# A nanobody against a dinitrogenase iron-molybdenum cofactor biosynthesis domain

We start with a nanobody that lies side-on against its target, a dinitrogenase iron-molybdenum cofactor biosynthesis domain-containing protein from Desulfuromonadales. All structures and outcomes here are computed, not measured, so the effects on binding are a prediction model's presumably reasonable guesses.

Target sequence: MLSAGRRTMEKIRLCIGSDDERTIADSHMGDTQRFHLYDIFADGKYLFVGTRENSVKEMDHAQGDKMQRIIELLKEVDVFVARRKSPNFMKIAEKTRYQPVVVTQEEIGEIVAALGNRFAELDAFVTRRDNGERSSDIPTF

Starting nanobody: EVQLVESGGGLVQTGDSLRLSCAASGSKSSIYLAAWFRQAPGKQRELVARVTDDDDRDYADFAKVRFTISRDTAKQTVYLQMSSLRPEDTAVYYCAVQDRSSTYWGQGTQVTVSS

Computed backbone of the complex, before any changes:
Amino acid sequence: MLSAGRRTMEKIRLCIGSDDERTIADSHMGDTQRFHLYDIFADGKYLFVGTRENSVKEMDHAQGDKMQRIIELLKEVDVFVARRKSPNFMKIAEKTRYQPVVVTQEEIGEIVAALGNRFAELDAFVTRRDNGERSSDIPTF
Amino acid sequence: EVQLVESGGGLVQTGDSLRLSCAASGSKSSIYLAAWFRQAPGKQRELVARVTDDDDRDYADFAKVRFTISRDTAKQTVYLQMSSLRPEDTAVYYCAVQDRSSTYWGQGTQVTVSS
Repeated sequence: MLSAGRRTMEKIRLCIGSDDERTIADSHMGDTQRFHLYDIFADGKYLFVGTRENSVKEMDHAQGDKMQRIIELLKEVDVFVARRKSPNFMKIAEKTRYQPVVVTQEEIGEIVAALGNRFAELDAFVTRRDNGERSSDIPTF
Repeated sequence: EVQLVESGGGLVQTGDSLRLSCAASGSKSSIYLAAWFRQAPGKQRELVARVTDDDDRDYADFAKVRFTISRDTAKQTVYLQMSSLRPEDTAVYYCAVQDRSSTYWGQGTQVTVSS
């Protein structure tokens, strides 16, 4: 059978903002201290990829400039995860390839598990964006 | 704790092959997932390939044709066979392994592909 085939990786890279190392930040994306990156897979497995410091958190002169710099810092992310919708989240949904997602869990481990358990559903949103679609619809998981 | 030692990097020319090795030691737990990542200057660390304890193998699009991940469970070693190397493959290559609770990372091995 095709046991050792060279299949294309079904992977989603999550970005989860946090002001500590265990819980998702309740603040909006521009004020978060750190971004934790996780790769989740269709088989329920995951890898912690690393942490990025929010180097733009002291930029208060223009919200638009701050948001663009965060997007540039976190390019190659598929999904931005937050606890709340915000005007900046709506801008991401409308103007970029990145998929914003709202979650109800607080613990990062639970968030990663919950998104992994609904991988196919989340992947459908990501795939639409990879195909160039831009929706203001922000799913909750 | 698990310690990972990568080897096999170096300076090669476009079109060459290299085999990277990642030897894991110190773990008594089964390794559920092993992976190779790479990071070029100014870029994010990107996943190249992964292999599971069930020998399922997945590759990034850029690696699917030219790279092969494999593992030798008896030696607790993970390999990345790279062929038809291009200057764009120049990066530090990192091994990562996942047991039930943690992800462990190697210190990386440099691969440089000259034209």

Numbering runs sequentially along each chain, rather than by an antibody scheme.

Binder residues L33, F37, L47 and W105 cover a hydrophobic patch formed by the target's M9, F41, L47 and V49. The binder's CDR2 and neighbouring framework follow the target's N-terminal loop, R6 to M9, where binder Y59 makes backbone-to-backbone hydrogen bonds. Each design modifies the running best, initially this nanobody, and is compared with it.

## CDR3 and the CDR2 salt bridges

The first design, S101V in CDR3, scores far below the start. The serine has no consistent target contact, yet with valine the model cannot place the nanobody reliably. The contacts do not explain this.

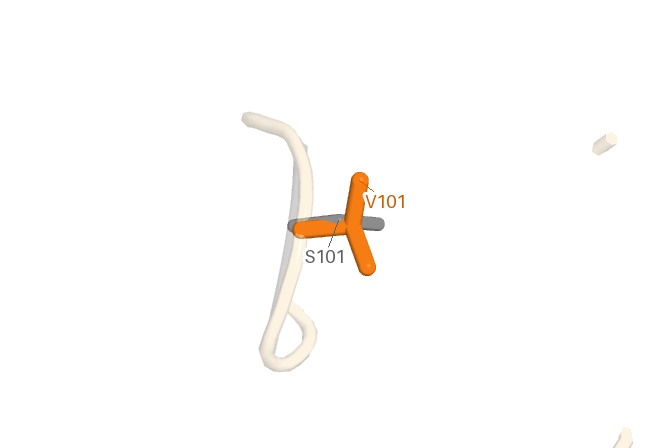
S101V, with no target residue near enough to draw; close-ups show old side chains in gray, new ones in orange and target residues in blue. Here and below, any dashes link polar atoms that lie close in one sampled model; the text goes by what most predictions agree on, which may be fewer bonds.

R50F, in CDR2, is predicted to be very damaging. The arginine, although near the like-charged target R7, rests against target F41 and forms a salt bridge with target D43. Phenylalanine cannot pair with that acid, which may be why no dependable pose emerges.

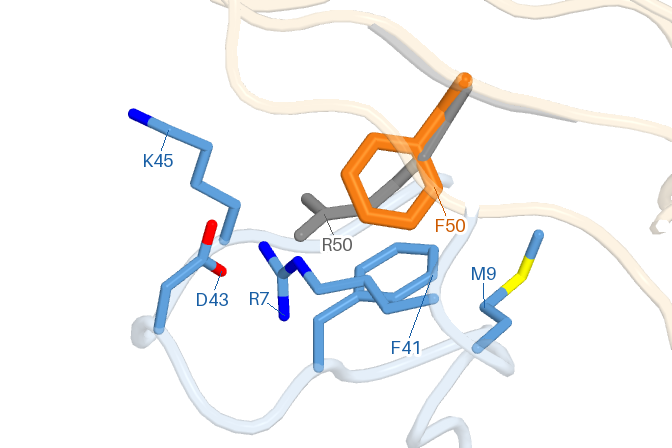
R50F laid onto the earlier pose, with target R7, F41 and D43.

With T103I in CDR3, the modelled interaction gets much weaker. The threonine only grazes target L47 and F48. Isoleucine might seem suited to such greasy neighbours, but the placement becomes uncertain, perhaps because of its bulk or the missing hydroxyl.

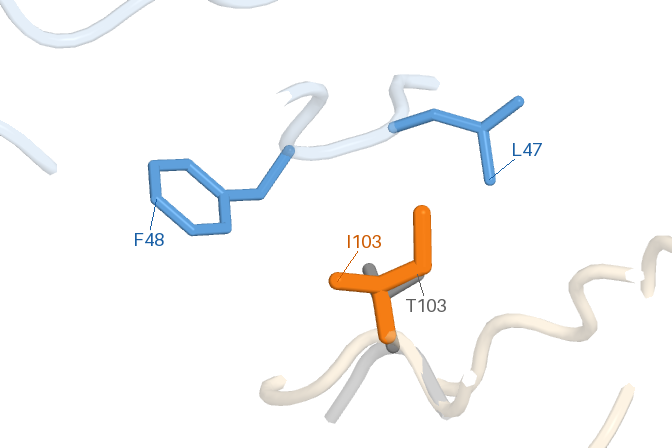
T103I laid onto the earlier pose, with target L47 and F48.

D58N, in CDR2, gives a far poorer predicted binder. The aspartate lies against target R7 and M9 and forms a salt bridge with R7. Asparagine keeps the size while altering charge and hydrogen bonding, and the pose is unresolved. This alone does not establish that the charge is required.

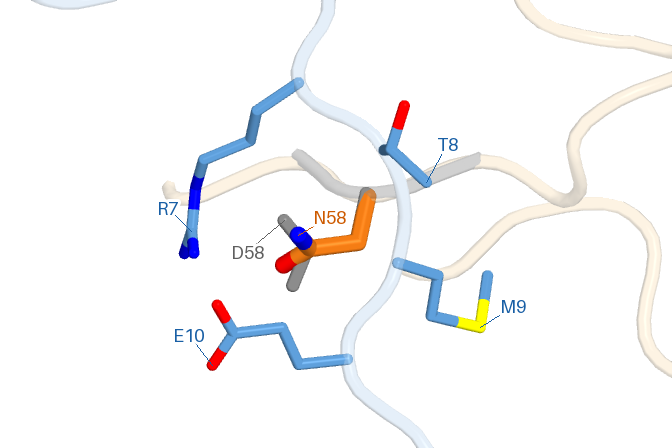
D58N laid onto the earlier pose, with target R7 to E10.

D58M also scores far below the start, with no convincing pose. A long, flexible methionine may fit poorly where the aspartate meets target R7 and M9.

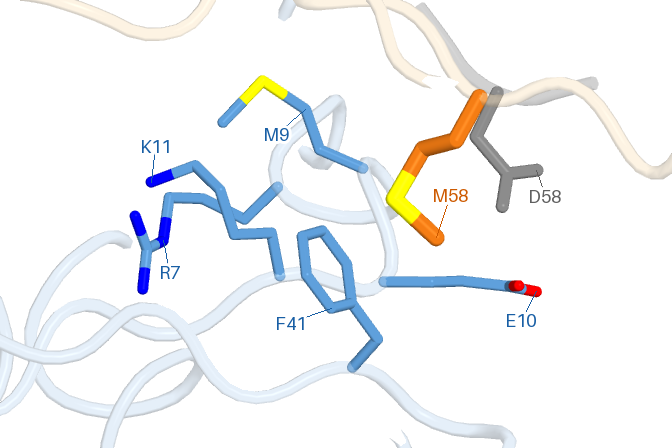
D58M with target R7, M9, E10, K11 and F41.

## Tyrosines and the CDR2 turn

Y32L and Y59F together are expected to reduce affinity sharply. Binder Y32, in CDR1, brushes target K45, while Y59 leans on target R6 and bonds to the backbone of R7 and M9. Phenylalanine could in principle keep those bonds, yet the complex is poorly defined. We cannot assign the loss to either change.

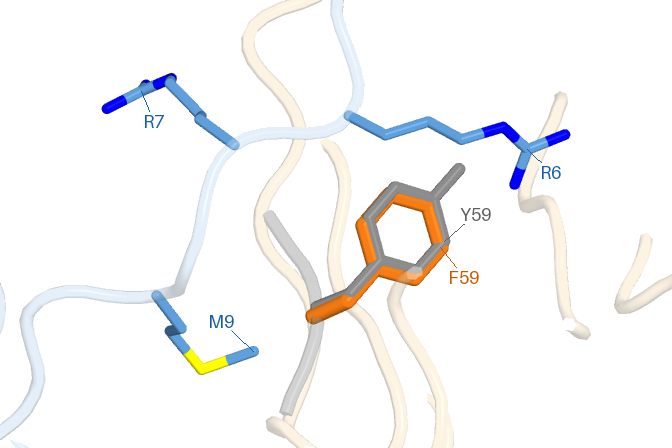
Y59F laid onto the earlier pose, with target R6, R7 and M9.

D55A, in CDR2, scores below the start. The aspartate hardly reaches target S3, so lost contacts say little about why alanine leaves the pose in doubt. The acid may help shape the turn.

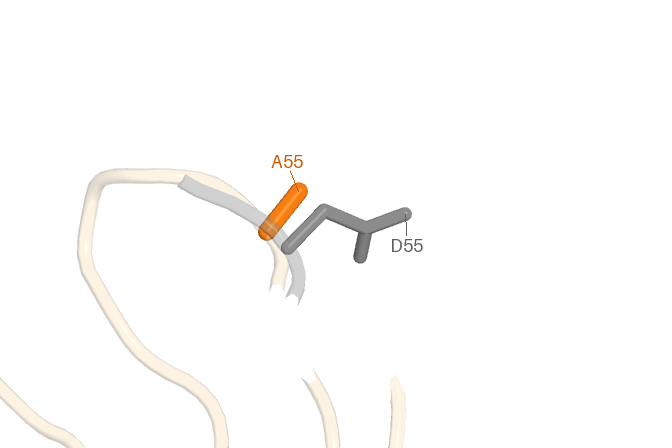
D55A, with no target residue near enough to draw.

Combining D55G with T103S makes the modelled interaction much weaker, and the pose unreliable. The original side chains only skim the target, D55 at S3 and T103 at L47 and F48. Trimming them may loosen the loops, but their effects cannot be separated.

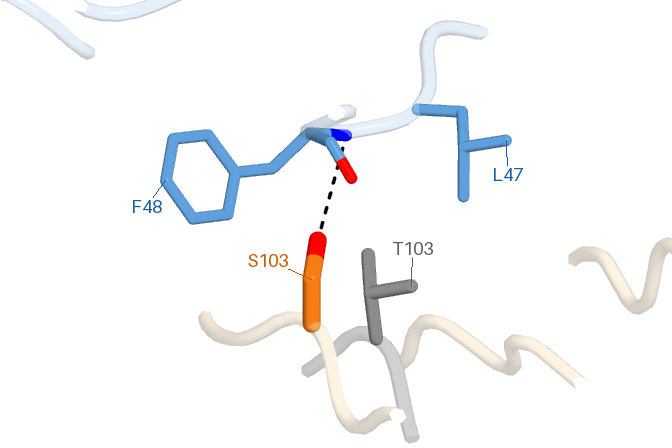
T103S with target L47 and F48.

T52K with T103M is predicted to be very damaging. Binder T52, in CDR2, rests on target K45, so lysine could bring like charges together, while methionine adds length beside target L47 and F48. Either might account for the lack of a settled pose.

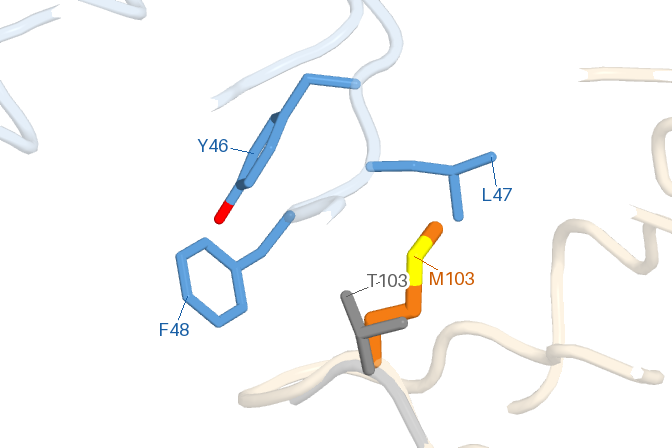
T103M laid onto the earlier pose, with target Y46, L47 and F48.

## CDR2 between target R7 and K45

R57T is a better predicted binder and becomes the running best. Both arginine and threonine make only glancing contact with target G5 and R7. No new bond at this position explains the gain, but removing a positive charge near an arginine-rich loop plausibly eases repulsion.

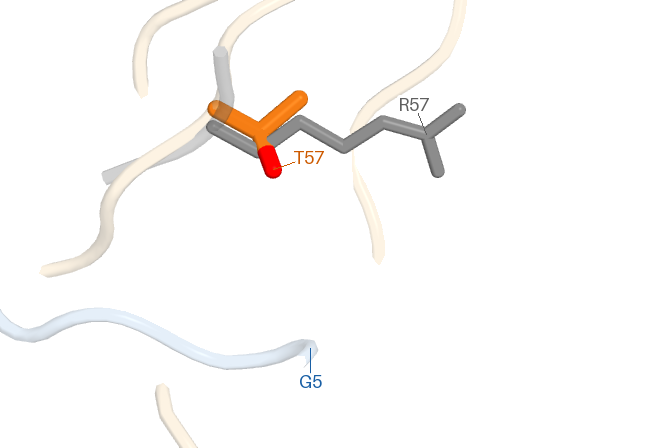
R57T with target G5.

T52S scores far below this new running best. Serine lacks just one methyl group of the threonine that sits against target K45, yet the model no longer finds a trustworthy pose. Threonine's compact, branched shape may matter here.

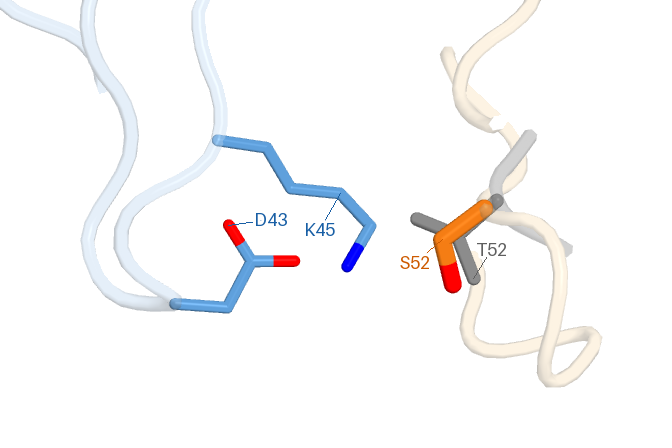
T52S with target D43 and K45.

Next door, D53K is expected to reduce affinity greatly. In the running best, this aspartate forms a salt bridge with target K45. Reversing the charge likely turns attraction into repulsion, and the placement becomes doubtful.

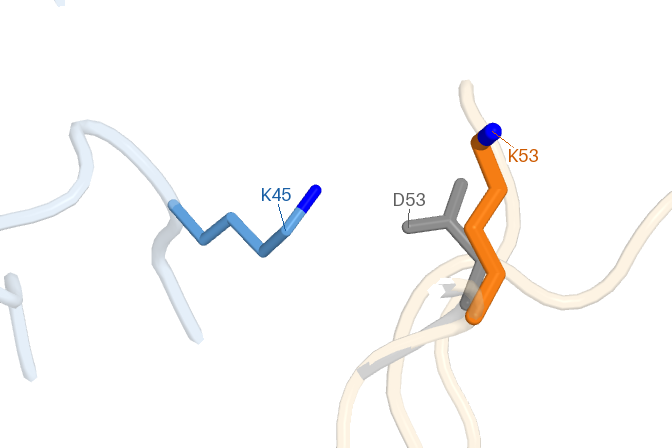
D53K laid onto the earlier pose, with target K45.

R50L gives a much poorer predicted binder, without a clear pose. Leucine could offer hydrophobic contact to target F41 but, like phenylalanine, cannot replace the salt bridge to target D43. Both results suggest that this pairing matters.

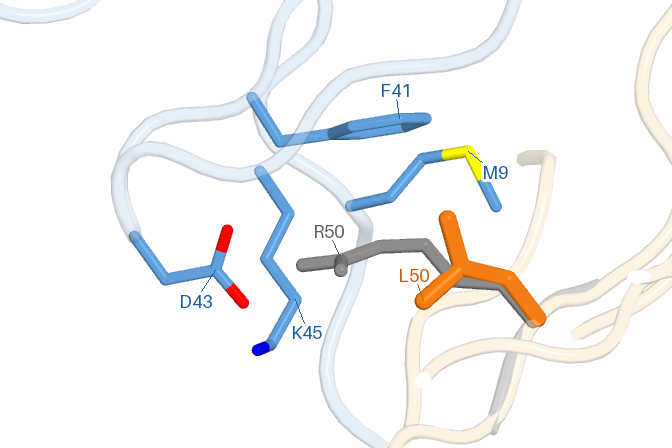
R50L laid onto the earlier pose, with target M9, F41, D43 and K45.

## Around the target strand from K45 to V49

Y32D is predicted to be advantageous and is carried forward. The tyrosine packs against target K45 in the running best, whereas aspartate scarcely meets it, though a negative charge may suit that neighbourhood. Binder L33 gains contact with target F41, and binder T103 with target L47. Meanwhile, binder Q44 loses contact with target K75, and binder D61 its hydrogen bond to target T8. The benefit may come from the nanobody settling differently on the hydrophobic patch.

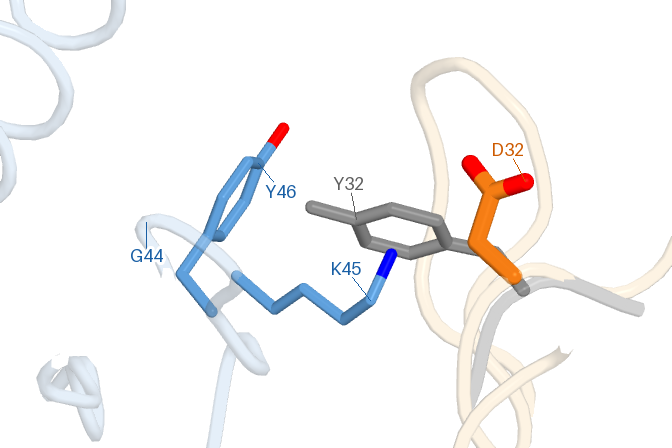
Y32D with target G44, K45 and Y46.

With D99E and R100G in CDR3, the modelled interaction gets stronger, and both are kept. Neither acid at 99 has a lasting target contact, and position 100 just brushes target Y46 before and after. Farther away, binder Q44 gains a hydrogen bond to the backbone of target L73, and binder K64 comes against target R6. Less positive charge or a more flexible loop could help, but neither change is tested alone.

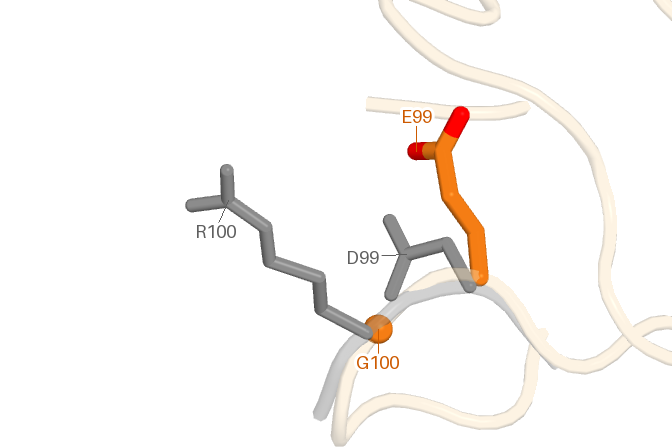
D99E and R100G, with no target residue near enough to draw.

L33F, in CDR1, is predicted to be tolerated, scoring about level with the running best, so leucine stays. The ring keeps leucine's contacts with target F41, K45 and L47 and adds Y46. Binder K64 and W105 also gain contacts, but the salt bridge from binder D53 to target K45 disappears. These effects may cancel.

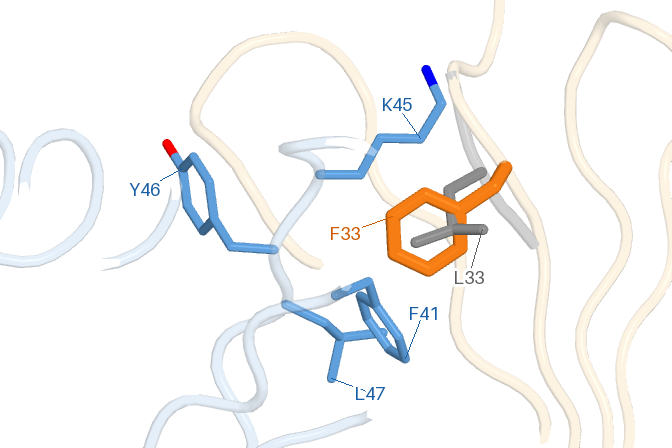
L33F with target F41, K45, Y46 and L47.

## The target's N-terminal loop

D58S is expected to enhance affinity and joins the running best. Serine still lies against target R7 and M9, and although its position loses the salt bridge, binder D56 now pairs with R7. So position 58 need not be charged. Serine's small size may suit it better than asparagine or methionine, though those were tried in the starting background.

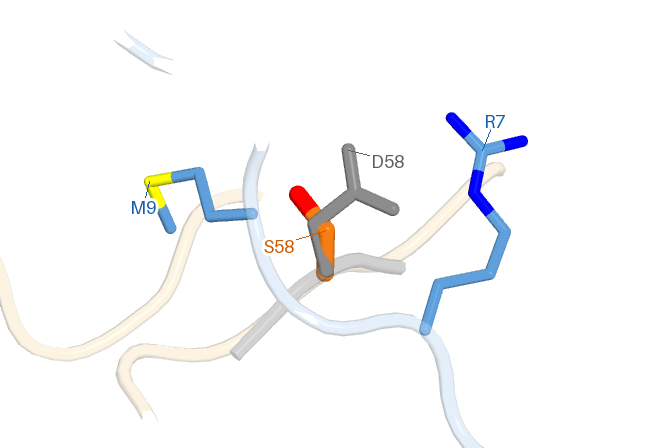
D58S with target R7 and M9.

## The interface as a whole

The best design overall carries Y32D, R57T, D58S, D99E and R100G. It scores far above the start, and its interface is predicted with confidence.

Final nanobody: EVQLVESGGGLVQTGDSLRLSCAASGSKSSIDLAAWFRQAPGKQRELVARVTDDDDTSYADFAKVRFTISRDTAKQTVYLQMSSLRPEDTAVYYCAVQEGSSTYWGQGTQVTVSS

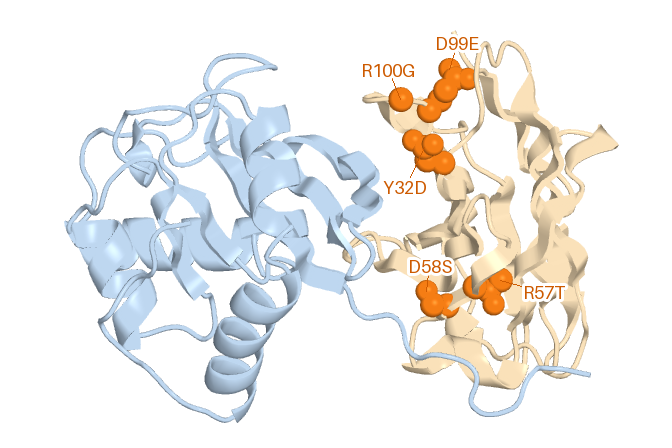
The final complex, with the target pale blue, the binder pale orange and side chains that differ from the start as orange spheres.

The predictions favor hydrophobic cover over target M9, F41, L47 and V49, supplied by binder L33, F37, L47 and W105, with phenylalanine tolerated at 33. Around it, they favor complementary charges: binder R50 for target D43, D53 for target K45, and D56 for target R7.

Along the target's N-terminal loop, the favored arrangement has a small serine at binder 58, the backbone bonds of Y59, and hydrogen bonds from D61, K64 and T68. Along the target's Y46 to F48, binder Q98, S101 and T103 provide polar contacts, and threonine is preferred at both 52 and 103.

The predictions argue against hydrophobic replacements at binder 50, 55, 58, 101 and 103, and against positive charge at 53 or 57, near the target's basic residues. Even a position that hardly meets the target deserves care, since changes there move the predicted affinity in both directions.